The target is a DUF3791 domain-containing protein from Bacteroidota: METNTLEKETRNKLRFATFIIPKFADAYKMDRQEAYRYLKKYGGLDYLYECWWALHTDNPFWAIRDIYKVCRNNGGLR

The starting binder is an antibody Fv with a heavy and a light chain: VH: QVQLVQSGAEVKKPGSSVKVSCKASGGNFNDYVIHWVRQAPGQGLEWIGRIVPDNGNTNYNQKFKGRATITADKSTSTAYMELSSLRSEDTAVYYCAREGGGDIPLLAYWGQGTLVTVSS VL: QIQLTQSPSSLSASVGDRVTITCSASSSVDDIYWYQQKPGKAPKAWIYYTSNLVSGVPSRFSGSGSGTDYTLTISSLQPEDFATYYCQQMESLRATFGGGTKVEIK

The site is mostly helical, taking in target Y36, R37, Y38, K40, K41, Y42, D46, R72, N73 and N74, with G43, G75, L77 and R78 in loops. Numbering runs sequentially along each chain and follows no antibody scheme. All structures and outcomes here are computed predictions, not assay results. Each mutant is made from and compared with the parent, meaning the best design so far.

## Light D31Y

What does light D31Y do in CDR-L1, where the aspartate's contacts are unknown because the starting design cannot be placed reliably on the target?

Computed binding goes down. The mutant cannot be placed either, so no contact explains the drop.

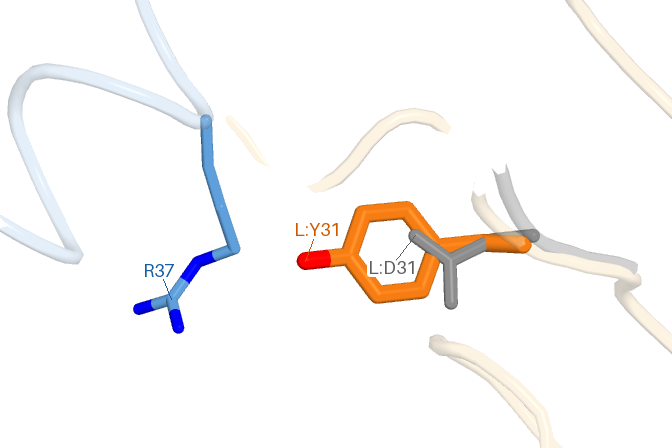
Light D31Y near target R37, with the parent laid onto the mutant's pose; the old side chain is gray, the new one orange and the target blue. In every panel, a dashed line is a polar contact in that particular model; the text counts only contacts that most of the models share.

## Heavy V33P, R50L and N57S

How does the same unplaced parent respond to heavy V33P in CDR-H1 together with heavy R50L and N57S in CDR-H2?

Its computed binding falls. The pose stays uncertain, and no one substitution can be singled out.

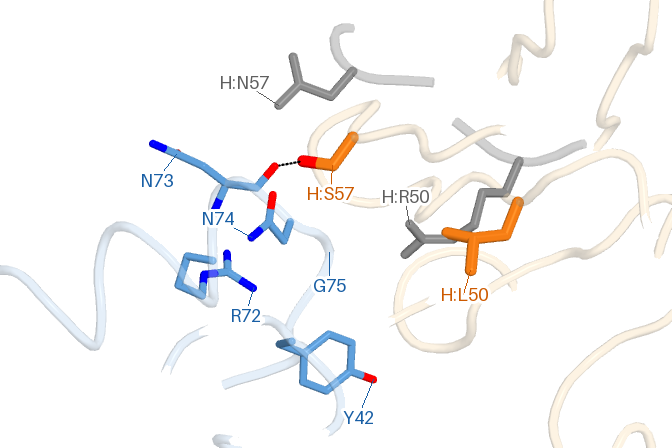
Heavy N57S and R50L with target Y42, R72, N73, N74 and G75.

## Light L93Y

What happens when light L93Y replaces a CDR-L3 leucine, its contacts unknown, with a larger aromatic residue?

This lowers computed binding, and there is no dependable structure to show why.

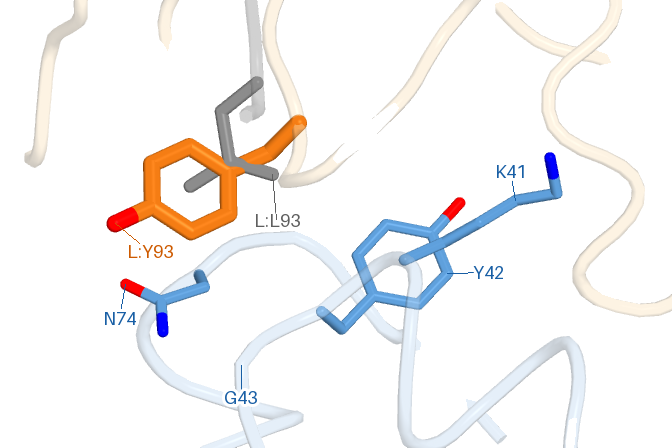
Light L93Y with target K41, Y42, G43 and N74.

## Heavy R50L

What does heavy R50L do alone, removing a positive charge with no established partner from CDR-H2?

Computed binding goes down here too. The arginine is preferred to leucine, but the uncertain pose leaves the reason open.

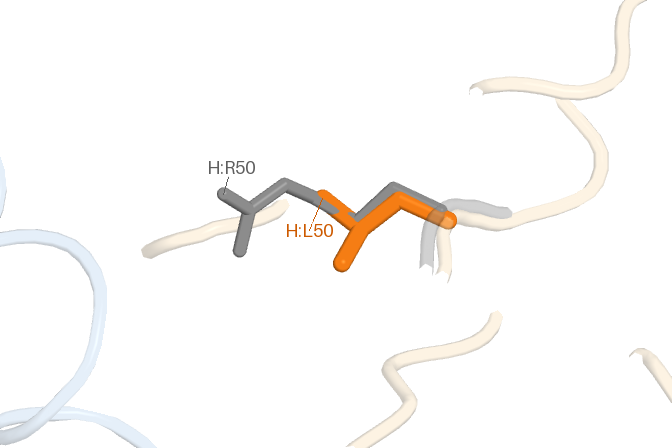
Heavy R50L, with the parent laid onto the mutant's pose and no target residue near enough to draw.

## Light M90E

What follows when light M90E puts an acid in place of a CDR-L3 methionine whose contacts are unknown?

Computed binding goes up sharply, and the complex now has a credible pose. Light E90 lies against target K41 and forms a salt bridge with it. Methionine cannot pair with a lysine's charge, so this bridge probably helps anchor the binder. The mutant becomes the parent.

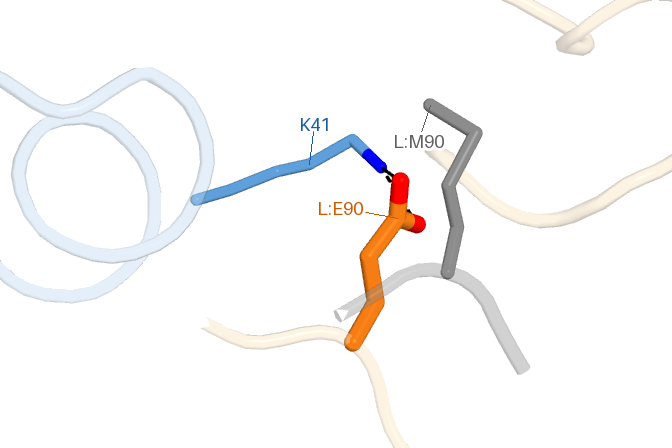
Light M90E with target K41.

## Heavy V33I

Heavy V33 in CDR-H1 rests against target G75. What does the extra carbon of heavy V33I do?

It raises computed binding, and the substitution is carried forward. Heavy I33 only brushes target K41, Y42, N74 and G75. Elsewhere, heavy D103 settles against target Y38 and Y42 and gains a hydrogen bond to the latter, while heavy E99 loses its own. Heavy D31 and Y32 no longer pack against target L77. The benefit may come more from this resettling of the loops than from the isoleucine's own contacts.

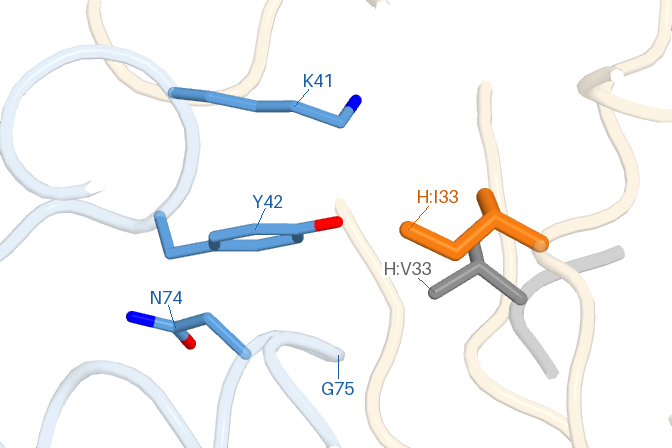
Heavy V33I with target K41, Y42, N74 and G75.

## Heavy N30S and Y32H, light E91D

In CDR-H1, heavy N30 grazes target L77, while heavy Y32 has no lasting contact, and neither does light E91 in CDR-L3. What comes of combining heavy N30S, heavy Y32H and light E91D?

Computed binding goes up, and all three pass into the parent. Heavy S30 and H32 engage the target as little as their predecessors, but light D91 forms a salt bridge with target K40, which light D30 gives up. Heavy D54 gains packing against target L77, and heavy P105 loses it against target K41. The shorter acid may be better placed to meet the lysine, though its share of the gain is not isolated.

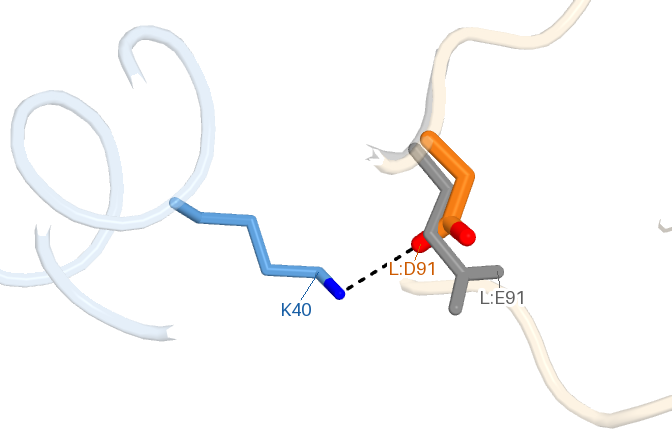
Light E91D with target K40.

## Heavy E99D

Heavy E99 in CDR-H3 forms a salt bridge with target K41. What if heavy E99D keeps the charge but shortens the side chain?

Computed binding drops steeply. Heavy D99 merely grazes target Y42, and light E90 also loses its bridge to target K41. Light D30 regains its bridge to target K40, but heavy D103 leaves target Y38 and nears the like charge of target E34. Glutamate's reach seems necessary to hold target K41 between the two chains.

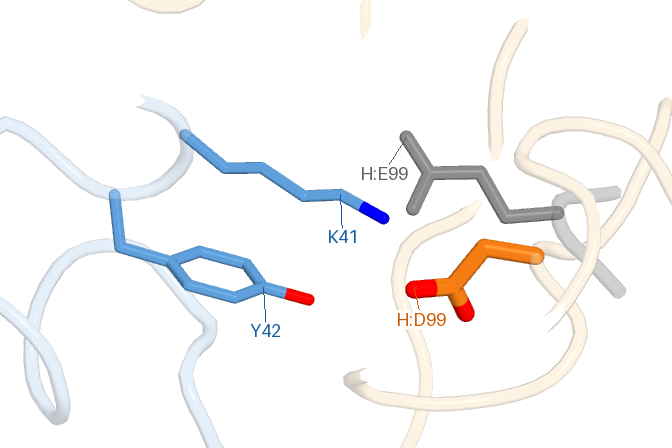
Heavy E99D with target K41 and Y42.

## Heavy E99F and I104E, light E90H

Heavy E99 and light E90 both bridge to target K41, which heavy I104 in CDR-H3 touches lightly. How do heavy E99F, heavy I104E and light E90H fare together?

They send computed binding far down, and no reliable pose remains. Losing both acidic partners of target K41 is a likely cause, and the new glutamate evidently does not make up for the other changes.

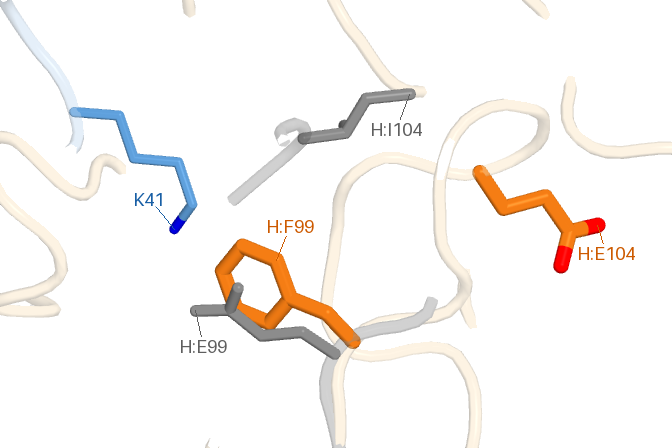
Heavy E99F and I104E near target K41, with the mutant laid onto the parent's pose.

## Heavy S30R and D54G, light Y49H

Heavy S30 skims target L77, heavy D54 in CDR-H2 packs against it, and light Y49 in CDR-L2 lies on target R37. What is the effect of heavy S30R, heavy D54G and light Y49H?

Computed binding goes down. Heavy R30 still only skims target L77, and heavy G54 has no steady contact, although heavy D31 moves onto that leucine. Light H49 keeps the packing against target R37 and adds a hydrogen bond. Glycine's lost packing and added flexibility may be the cost, but any of the three could be responsible.

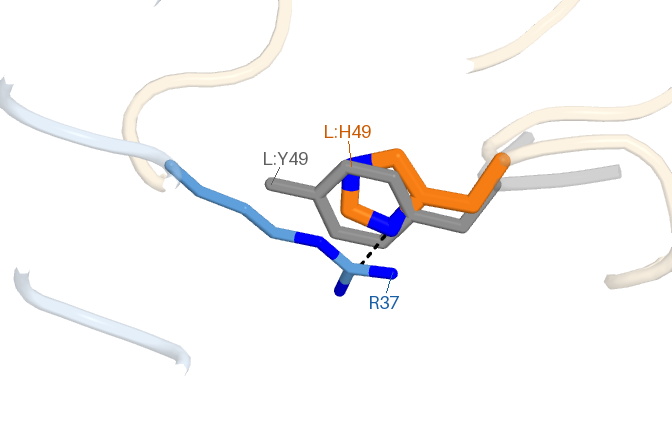
Light Y49H with target R37.

## Heavy P105Y, light D30W and L93Y

Heavy P105 in CDR-H3 grazes target K41, light D30 in CDR-L1 packs and hydrogen-bonds with target Y36, and light L93 sits against target Y42 and N74. What if heavy P105Y, light D30W and light L93Y make them all aromatic?

There is a large fall in computed binding, and the binder can no longer be placed with confidence. The rings may crowd the interface, though no contacts are available to confirm it.

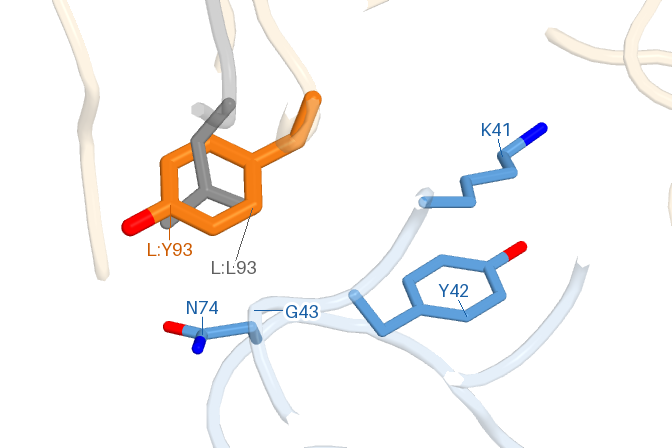
Light L93Y with target K41, Y42, G43 and N74.

## Heavy I104V

Heavy I104 makes only glancing contact with target K41. What does trimming it with heavy I104V do?

Computed binding declines, and heavy V104 has no persistent target contact. The lost touch may matter, or isoleucine may support the loop's shape; the contacts say little.

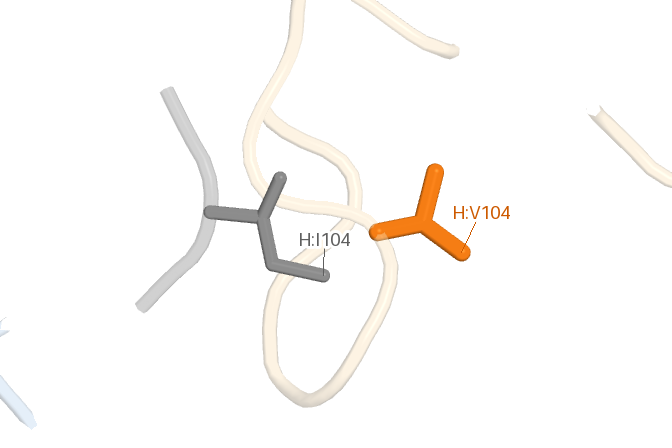
Heavy I104V, with the parent laid onto the mutant's pose and no target residue within drawing range.

## Light L93W

Light L93 rests on target Y42 and N74. How does the bulkier light W93 of substitution L93W compare?

Computed binding goes down sharply. The tryptophan keeps both contacts and reaches target G43, light D30 bridges to target K40, and heavy R50 is no longer near the like charge of target K41. These changes do not explain the loss. Since tyrosine also does poorly here, large rings may fit this spot less well than leucine.

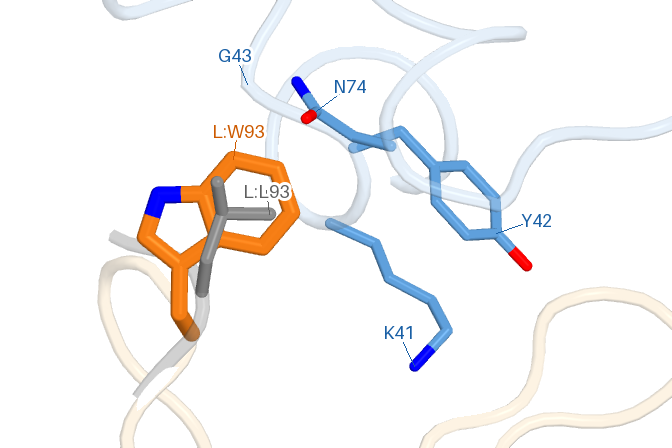
Light L93W with target K41, Y42, G43 and N74.

## Light Y49R

The ring of light Y49 lies against target R37. What does light Y49R do there?

It takes computed binding far down. Light R49 puts a positive charge beside target R37. Heavy D54 comes off target L77, and heavy D103 loses its packing with target Y38 and its hydrogen bond to target Y42. Repulsion between the arginines probably unsettles the wider interface.

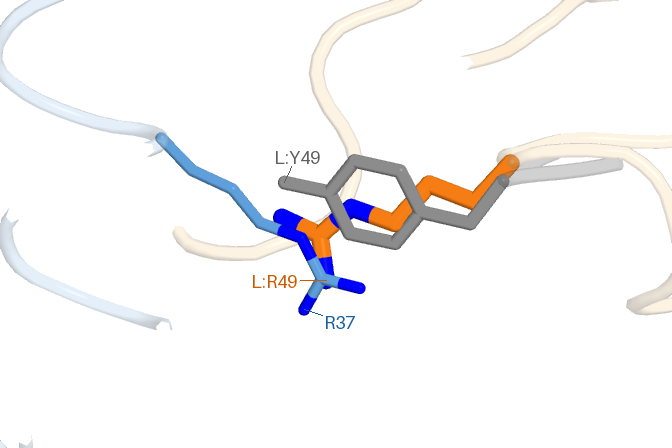
Light Y49R with target R37.

## Light D30M

Light D30 touches target Y36 and hydrogen-bonds to it. What happens when light D30M makes the position nonpolar?

Computed binding falls a long way. Light M30 packs against target Y36, R37 and K40, and light S92 and L93 gain backbone hydrogen bonds to target K40 and K41. However, the hydrogen bond to target Y36 is gone, and heavy D54 and D103 lose their packing with target L77 and Y38. A small acid probably suits this basic patch better than added hydrophobic surface.

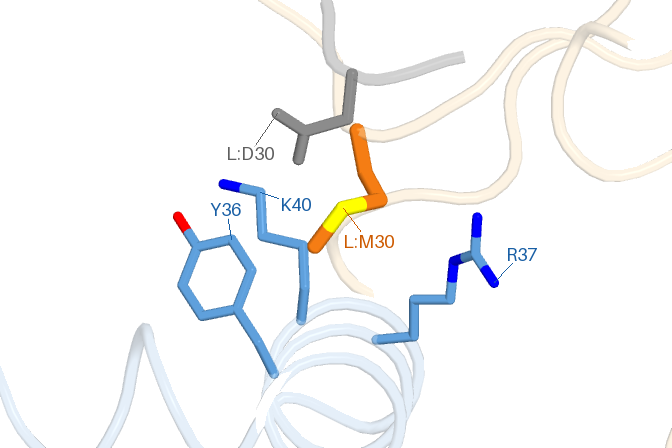
Light D30M with target Y36, R37 and K40.

## Heavy D103Y

Heavy D103 in CDR-H3 lies against target Y38 and Y42, hydrogen-bonds to the latter and forms a salt bridge with target R78. What is the result of heavy D103Y?

Computed binding goes down steeply, and the pose becomes unreliable. Tyrosine cannot make the salt bridge and may be too large for the space.

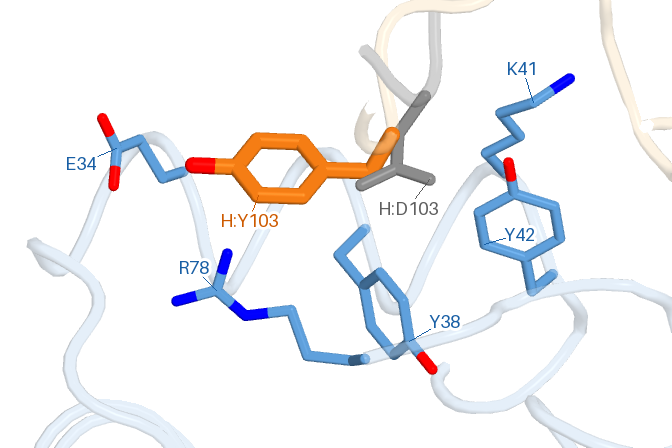
Heavy D103Y with target E34, Y38, K41, Y42 and R78.

## The resulting design

The best design carries heavy N30S, Y32H and V33I with light M90E and E91D: VH: QVQLVQSGAEVKKPGSSVKVSCKASGGNFSDHIIHWVRQAPGQGLEWIGRIVPDNGNTNYNQKFKGRATITADKSTSTAYMELSSLRSEDTAVYYCAREGGGDIPLLAYWGQGTLVTVSS VL: QIQLTQSPSSLSASVGDRVTITCSASSSVDDIYWYQQKPGKAPKAWIYYTSNLVSGVPSRFSGSGSGTDYTLTISSLQPEDFATYYCQQEDSLRATFGGGTKVEIK

Its computed binding is far above that of the start, and its interface is predicted with moderate confidence.

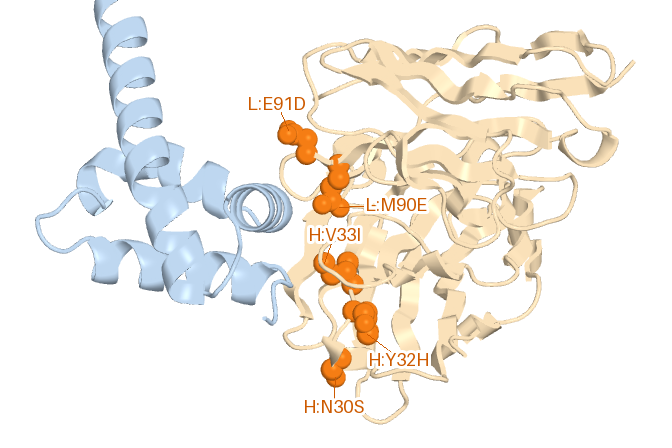
The whole final complex, with the target pale blue, the binder pale orange and side chains that differ from the start as orange spheres.

## What does this target want from a binder?

The predictions favor well-placed acids facing the target's basic residues. Glutamates at light 90 and heavy 99 share target K41, and aspartate appears too short at heavy 99. Heavy D103 pairs with target R78, light D31 with target R37 and light D91 with target K40, while light D30 hydrogen-bonds to target Y36.

Around these charges, the predictions favor leucine at light 93, tyrosine at light 49 and isoleucine over valine at heavy 33 and 104. Heavy CDR-H2 meets target N73 to L77 through packing and hydrogen bonds to the target backbone, including one from heavy R50 despite its nearness to target K41.

They disfavor replacing the interface acids with aromatic or nonpolar residues, setting a positive charge beside target R37 and putting a large ring at light 93. Added contacts alone do not mean better computed binding.